# Fitting an antibody to a charged, helical surface on BolA-like protein 2

How does an antibody grip a surface full of groups that are comfortable in water? This site on BolA-like protein 2, from Cyclorrhapha, is largely helical and mixes glutamates, lysines and glutamines with a few aromatic and aliphatic side chains. Covering a polar group costs it its water, so a binder must offer something in return.

The target sequence is: MTQPNNRPGFITNSRLVPPAHTFGKKKTPKMSKYTAKYLEDKLKEQLQAQHVQVTDESDGCGGKFSVVIVSEAFKNKTLLQKHRLVNSTLAEELKEIHAFSQKSYTPEEWEKVQQQQQ

The starting antibody Fv is: VH: QVQLVQSGAEVKKPGASVKVSCKASGYTSNIYYIEWVRQAPRQGLEWMGEIFPEFSITRLNQKFKDRVTMTRDTSTSTVYMELSSLRSEDTAVYYCARGIIVQGMDYWGQGTLVTVSS VL: DIVMTQTPLSLSVTPGQPASISCRSSQSSDEDDLDGELYWYLHKPGQPPQLLIYEASKRASGVPDRFSGSGSGTDFTLKISRVEAEDVGVYYCMQDLPFSYTFGGGTKVEIK

Computed backbone of the complex, before any changes:
Amino acid sequence: MTQPNNRPGFITNSRLVPPAHTFGKKKTPKMSKYTAKYLEDKLKEQLQAQHVQVTDESDGCGGKFSVVIVSEAFKNKTLLQKHRLVNSTLAEELKEIHAFSQKSYTPEEWEKVQQQQQ
Amino acid sequence: QVQLVQSGAEVKKPGASVKVSCKASGYTSNIYYIEWVRQAPRQGLEWMGEIFPEFSITRLNQKFKDRVTMTRDTSTSTVYMELSSLRSEDTAVYYCARGIIVQGMDYWGQGTLVTVSS
Amino acid sequence: DIVMTQTPLSLSVTPGQPASISCRSSQSSDEDDLDGELYWYLHKPGQPPQLLIYEASKRASGVPDRFSGSGSGTDFTLKISRVEAEDVGVYYCMQDLPFSYTFGGGTKVEIK
């Protein structure tokens, strides 16, 4: 017994006009080989993070990601410093990823964010 | 139980190449950097470069970039450093080490002596 | 051209006495808030190097608390509060500067 897979069969997100020029693959100048899973694993281990969530915003084409990272490595760092640490960790990957956004927290900051959402 | 086991000592003539292996065990090796560091007789430590095995992402010391090639075999959890056009000044102990961006080189191989002599 | 300069080049220390080693980077990054992380390694005779300190002041696992690191920007210090016989070796600072790791020249610590 397999349960129906609502995500792949649910066309609503596919009917949004994503950057469709990336799905043809016939002349793809900029397809990323990087998956959300790969980025999560790398960030978690390389930043010793307690939490990482990477979302592929390009429906699996690997061109656009958003990330949430929680790590003690961000303690005593400005927003700019946090972003630079993450960007340097992914320096080579970001050459192929054309849209990348991050929210980088210390564990203490993360706890406050989650409390505000409740 | 992290272990890095390197290949054995080598004797080479000037102009030859040497390929040193580093086999990782006890952890998920493809998502950690392997760093290469050498020490010539009566000299300090010198970083040669690194590889991130999952996608063969490398960063090389500019001093060596034209002579060093780093590769991997993910099926055996092994990385390789090849130094070409050997000179007598390349006589050194070559180390591999596991790299974590926020912690540095936490586990080291036993070292490989490479002797370059006429 | 980035150089990590360590002083002194060598120390001869009476057992139980303190030791202090300095490390200076000739250049920080162009952005003041993104200086490379600072590490200390010990290379004991007959052993591979071992990590002592990361993030300038955090002790690696298993490193005794007689080792302490401090400093920021371009100037960093490693202190050994009471030198023991097993502390003999060459101490290296290292910084992750843009595009490379750079080791200092090393400080040899010996017992008097």

All structures and outcomes here are computed rather than measured, with each effect judged by comparing predicted interfaces. Numbering runs sequentially along each chain, without an antibody numbering scheme. Antibody residues are marked heavy or light, and all others belong to the target. Each design is compared with the baseline, the best design up to that point.

## Heavy E54R and heavy I100N

Heavy Glu54 rests against target Tyr38, and heavy Ile100 against Gln46 and Gln48. What happens when the first reverses its charge and the second turns polar?

Predicted binding is much weaker, and the antibody cannot be placed reliably. Arginine may be unwelcome near the target's lysines, or asparagine may replace isoleucine's packing poorly, but the pair cannot tell us which.

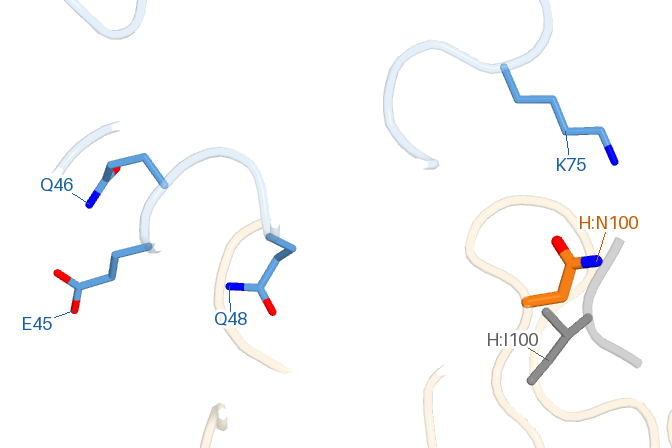
Heavy I100N is shown with the old side chain in gray, the new one in orange, and target Glu45, Gln46, Gln48 and Lys75 in blue. Each close-up shows one of several predicted models, with close polar atoms joined by dashes; the discussion ignores those that don't recur across predictions.

## Heavy I31F and heavy I100N

Heavy Ile31 hydrogen-bonds to target Gln46 through its backbone. What if it becomes aromatic while heavy Ile100, beside Gln46 and Gln48, becomes asparagine?

The pair is predicted to impair binding severely, leaving no dependable arrangement. Suspicion falls on heavy I100N, common to both designs so far, although neither isolates it.

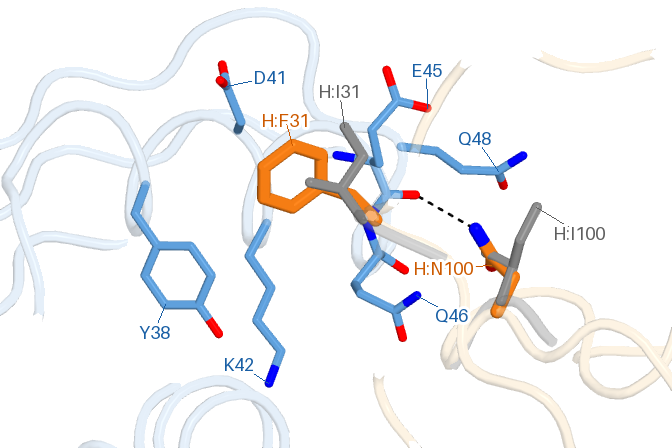
Heavy I31F and I100N appear with target Tyr38, Asp41, Lys42, Glu45, Gln46 and Gln48.

## Heavy Y32F and light L34E

Heavy Tyr32 lies against target Glu45 and hydrogen-bonds to it, while light Leu34 grazes Gln81. How does the design respond to losing that hydroxyl and gaining an acid?

Predicted binding is sharply reduced, and the docking becomes uncertain. The hydrogen bond may matter in this baseline, or the new charge may sit badly in an already acidic light-chain loop.

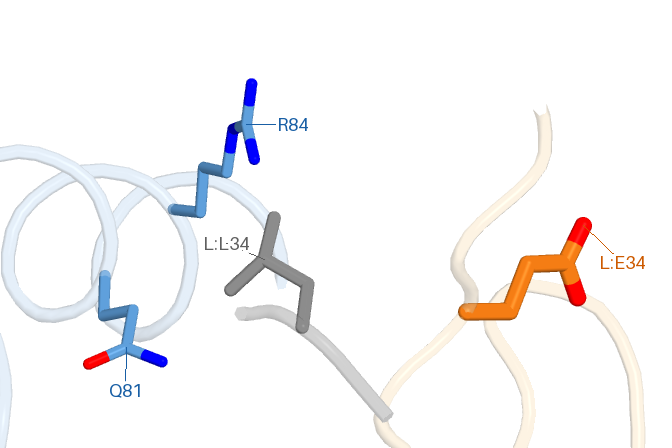
Light L34E is laid onto the earlier design's pose, near target Gln81 and Arg84.

## Heavy Y32L and heavy V102I

Heavy Val102 shares a backbone-to-backbone hydrogen bond with target Gln46 and nestles among Leu47, Gln48 and Ala73. Suppose it grows by one carbon while heavy Tyr32, the partner of Glu45, becomes leucine. What would you expect?

Predicted binding is far weaker, with no trustworthy structure to inspect. Crowding at heavy position 102 and loss of the aromatic ring are both plausible causes.

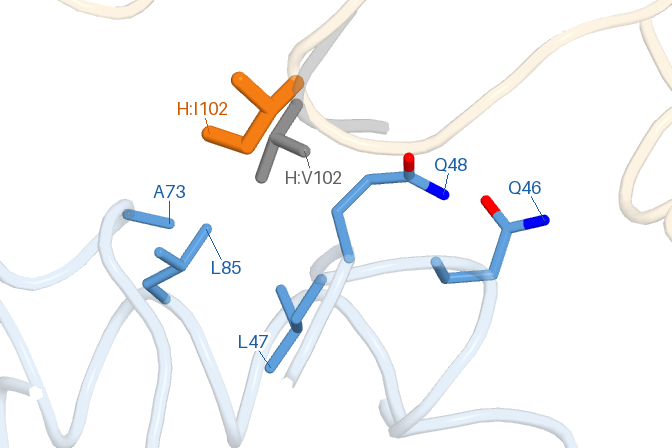
Heavy V102I is overlaid on the earlier pose, among target Gln46, Leu47, Gln48, Ala73 and Leu85.

## Heavy I31F and light D35V

Heavy Ile31 offers its backbone to target Gln46, and light Asp35 has no consistent partner on the target. What do phenylalanine and valine do in their places?

Predicted binding is improved, and both swaps enter the baseline. Heavy Phe31 keeps the backbone bond and lies along Tyr38, Asp41, Lys42 and Glu45, while light Val35 still makes no lasting contact. Even charged side chains have carbon stems that a ring can cover, which may help here. Removing a light-chain charge could also contribute, so neither swap earns sole credit.

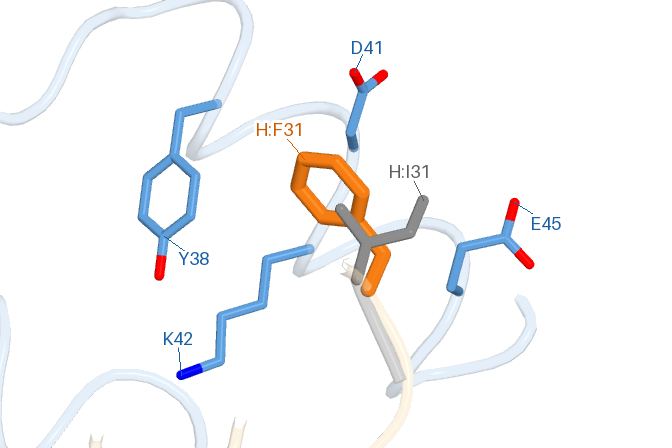
Heavy I31F is shown with target Tyr38, Asp41, Lys42 and Glu45.

## Heavy F55D and heavy I101L

Heavy Phe55 covers target Lys33, Tyr34 and Tyr38. Heavy Ile101 touches Thr89 and bonds to Gln46 through its backbone. What follows from trading the ring for an acid and moving the aliphatic branch?

Predicted binding is reduced, and the antibody shifts. Heavy Leu101 keeps the old contacts and adds packing against Gln46. Heavy Asp55 hydrogen-bonds to Tyr38 but sits close to Glu93, so repulsion and lost ring packing probably outweigh the new bond.

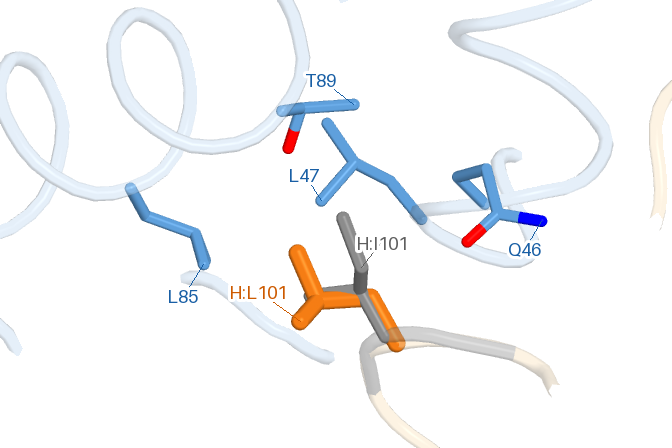
Heavy I101L appears with target Gln46, Leu47, Leu85 and Thr89.

## Heavy F52N

Heavy Phe52 presses against target Tyr38 and Lys42. How does a small amide compare?

This single swap is predicted to impair binding greatly, and no clear docking emerges. The likely reason is that asparagine cannot supply the broad nonpolar face that suits a tyrosine ring and a lysine stem.

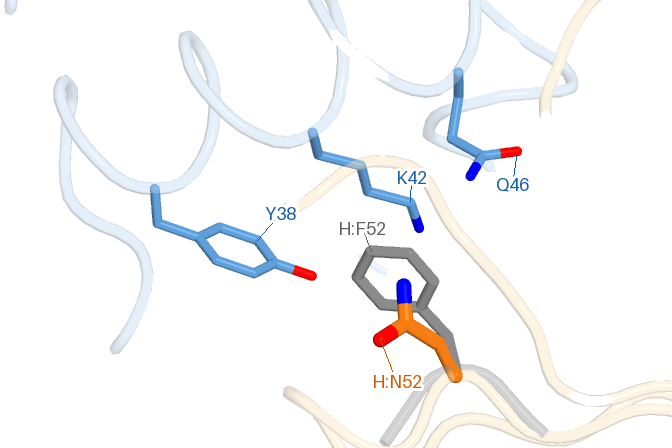
Heavy F52N is laid onto the earlier pose, beside target Tyr38, Lys42 and Gln46.

## Heavy Y32F and light D32E

In the current baseline, heavy Tyr32 only brushes target Gln46, and light Asp32 only brushes Gln81. What comes of removing the hydroxyl and lengthening the acid?

Predicted binding is stronger, so both swaps are carried forward. Heavy Phe32 still brushes Gln46 and light Glu32 has no steady partner, but neighboring light Asp33 gains a backbone hydrogen bond to Arg84. The light-chain loop may be settling more favorably. Heavy Tyr32 has also already lost its bond to Glu45, which may make the hydroxyl easier to spare than before.

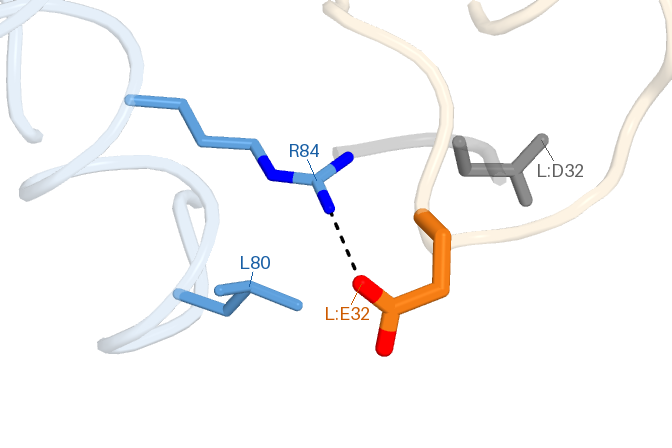
Light D32E is shown near target Leu80 and Arg84, with the old binder laid onto the new pose.

## Heavy F52N and light F99G

Heavy Phe52 still meets target Tyr38 and Lys42, whereas light Phe99 has no persistent target contact. What if both rings go?

Predicted binding is greatly reduced, and the placement is unreliable. Heavy F52N could account for this alone, so we learn little about the glycine.

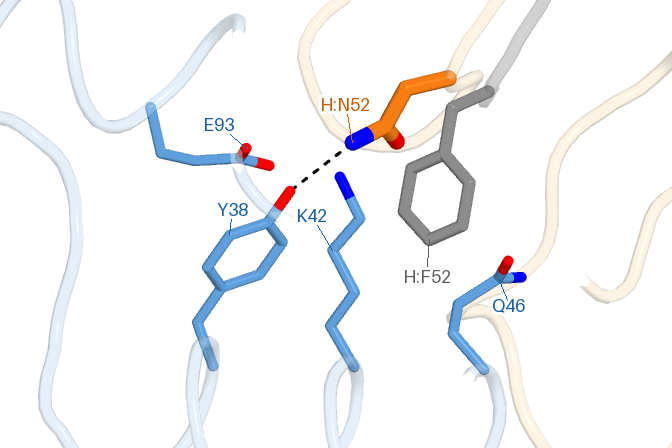
Heavy F52N appears with target Tyr38, Lys42, Gln46 and Glu93.

## Heavy F52N on the current baseline

Now light Phe99 stays, and only the heavy-chain ring against target Tyr38 and Lys42 is replaced. Where does that leave the design?

Again predicted binding is far weaker, without a settled pose. The loss needs no light-chain swap, which supports a central packing role for heavy Phe52.

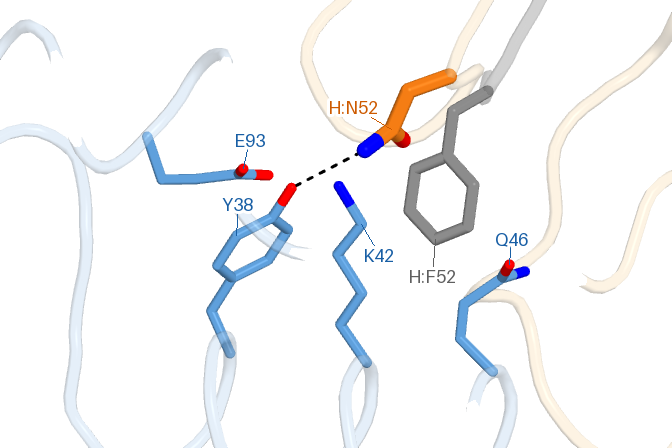
Target Tyr38, Lys42, Gln46 and Glu93 are drawn around heavy F52N.

## Light E37L

Light Glu37 forms a salt bridge with target Lys77. What is the effect of an uncharged leucine here?

Predicted binding is essentially unchanged, and the baseline keeps glutamate. Light Leu37 scarcely reaches Lys77, while light Asp33 gains packing and a salt bridge with Arg84. One ion pair may compensate for the other, or the original may be worth little against competition from water.

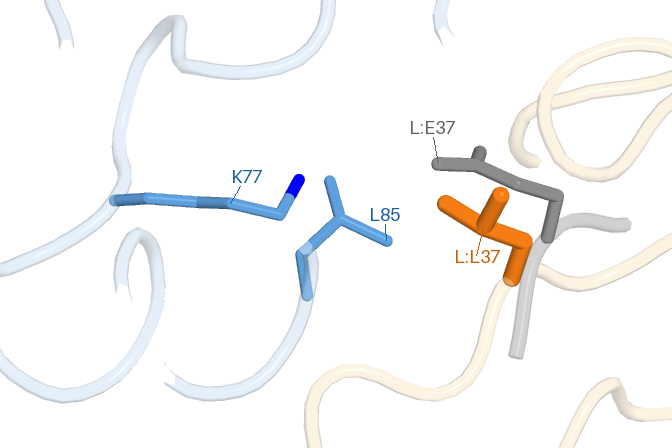
Light E37L is shown with target Lys77 and Leu85.

## Heavy Q103L

Heavy Gln103 leans on target Gln48. What happens when its amide gives way to a hydrocarbon of similar size?

The swap is predicted to improve binding and joins the baseline. Heavy Leu103 leans on the same Gln48, so the contacts alone do not explain the gain. Perhaps leucine provides similar packing while shedding water more cheaply.

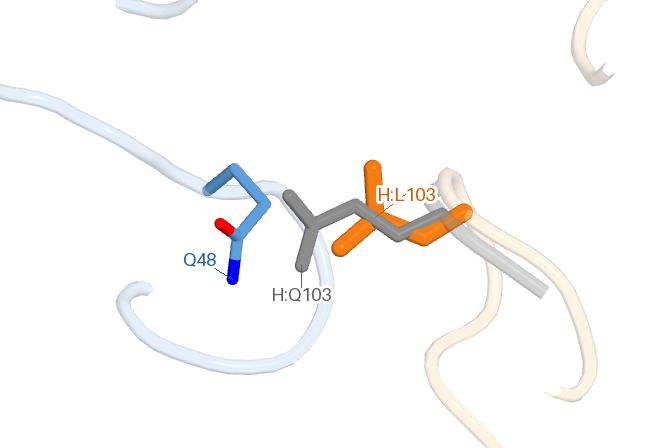
Heavy Q103L appears beside target Gln48.

## Heavy Y33R and heavy G99R

Heavy Tyr33 hydrogen-bonds to target Lys42 and lies against both it and Gln46. The backbone of heavy Gly99 also bonds to Gln46. How do two arginines fare?

Predicted binding is weaker, and the antibody moves. Both hydrogen bonds vanish, with heavy Arg33 just reaching Ser88 and heavy Arg99 skimming Gln46. Heavy Phe52 loses Tyr38, heavy Phe55 leaves Lys33 and Tyr34 for Glu92 and Glu93, and heavy Phe31 gains packing with Gln46. The long cationic side chains probably fit poorly near Lys42 and displace the surrounding rings.

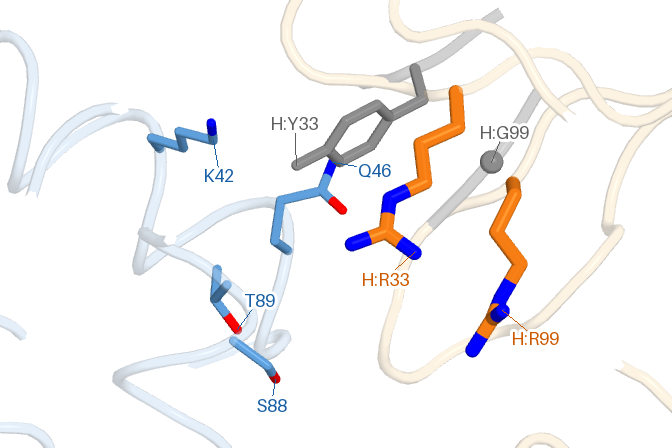
Heavy Y33R and G99R are shown with target Lys42, Gln46, Ser88 and Thr89.

## Heavy F52T and heavy I100V

Heavy Phe52 contacts target Tyr38 and Lys42, and heavy Ile100 now spans Glu45, Gln46 and Gln48. What if both shrink?

Predicted binding is much reduced. In a shifted pose, heavy Thr52 has no stable contact, heavy Val100 keeps only Gln46 and Gln48, and heavy Ile57 loses Glu93. Target Glu45 gains a backbone bond from heavy Phe31 and packing from heavy Phe32, apparently without making up the difference. Given the asparagine results, the missing ring is the likelier cause.

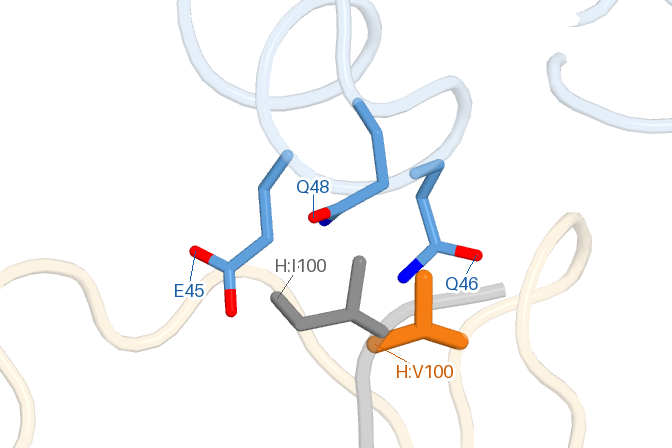
Heavy I100V appears with target Glu45, Gln46 and Gln48.

## Heavy Y33P and heavy F55S

Heavy Tyr33 engages target Lys42 and Gln46, while heavy Phe55 lies over Lys33, Tyr34 and Tyr38. What do proline and serine make of these positions?

Together they are predicted to impair binding severely, and no credible complex results. Losing two rings probably removes considerable packing, and proline may also distort its loop.

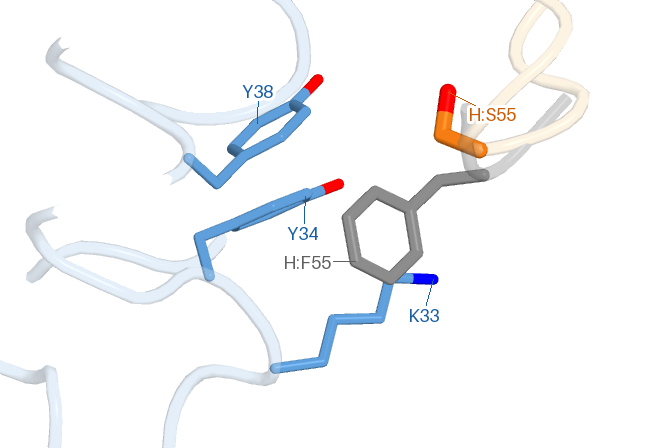
Heavy F55S is overlaid on the earlier pose, near target Lys33, Tyr34 and Tyr38.

## Heavy F32L and heavy R98Q

Heavy Phe32 makes glancing contact with target Glu45 and Gln46, and heavy Arg98 forms a salt bridge with Glu45. What happens with leucine and a neutral glutamine instead?

Predicted binding is far weaker, and the geometry is left in doubt. The lost salt bridge is a reasonable suspect. However, both designs containing heavy Leu32 fare badly, so that ring may help support the loops.

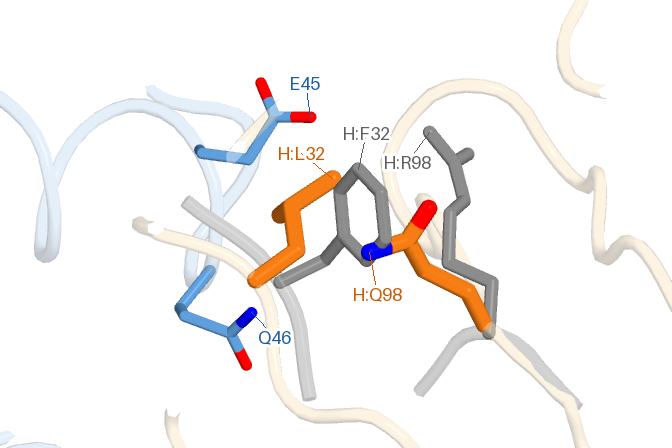
Heavy F32L and R98Q are laid onto the earlier pose, beside target Glu45 and Gln46.

## Heavy F31S and heavy F55H

Heavy Phe31 stretches across target Tyr38, Asp41, Lys42 and Glu45, and heavy Phe55 covers Lys33, Tyr34 and Tyr38. How do serine and histidine compare?

Predicted binding is about the same, and the baseline stands. The pose shifts, with heavy Ser31 retaining Glu45 and the backbone bond to Gln46. Heavy His55 keeps its predecessor's partners, and heavy Ile101 adds packing against Gln46. Histidine's flat ring seems an adequate substitute, while the ring at heavy position 31 appears dispensable in this combination.

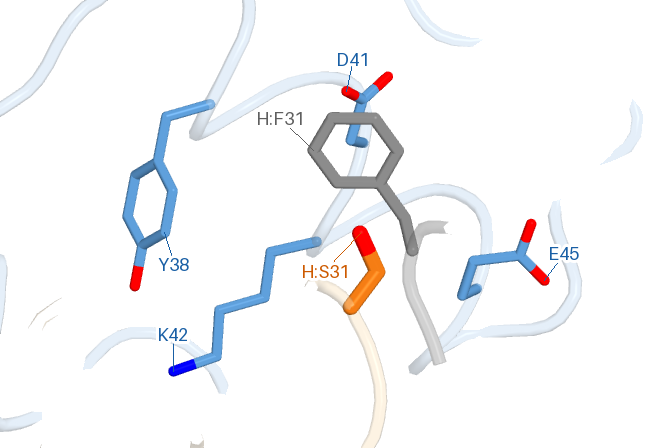
Heavy F31S is shown with target Tyr38, Asp41, Lys42 and Glu45.

## Heavy I31F, Y32F and Q103L with light D32E and D35V

The best design carries these five swaps. Its predicted binding is much stronger than that of the starting antibody, and its interface is modelled with confidence.

Its sequence is: VH: QVQLVQSGAEVKKPGASVKVSCKASGYTSNFFYIEWVRQAPRQGLEWMGEIFPEFSITRLNQKFKDRVTMTRDTSTSTVYMELSSLRSEDTAVYYCARGIIVLGMDYWGQGTLVTVSS VL: DIVMTQTPLSLSVTPGQPASISCRSSQSSDEEDLVGELYWYLHKPGQPPQLLIYEASKRASGVPDRFSGSGSGTDFTLKISRVEAEDVGVYYCMQDLPFSYTFGGGTKVEIK

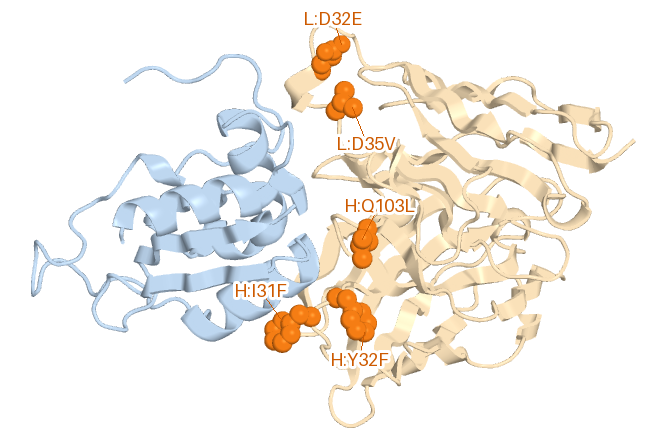
The final complex shows the target in pale blue and the binder in pale orange, with side chains that differ from the start as orange spheres.

So what does this target want? The predictions favor an interface centered on target Gln46, which hydrogen-bonds to the backbones of heavy Phe31, Gly99, Ile101 and Val102. Aliphatic side chains at heavy positions 100 to 103 cover the surface around it, with leucine preferred over glutamine beside Gln48.

They also favor rings against the target patch around Tyr38 and Lys42. The evidence is firmest for heavy Phe52. Paired swaps support keeping heavy Tyr33 and a ring, phenylalanine or histidine, at heavy position 55, while heavy position 31 appears more tolerant.

Salt bridges join heavy Arg98 to Glu45, light Asp33 to Arg84, and light Glu37 to Lys77, although the last can go with little predicted effect.

Above all, the predictions discourage small polar residues at heavy position 52. With less certainty, because the swaps come in pairs, they also argue against heavy Asn100, heavy Leu32, an acid or serine at heavy position 55, arginines at heavy positions 33 and 99, and neutralizing heavy Arg98.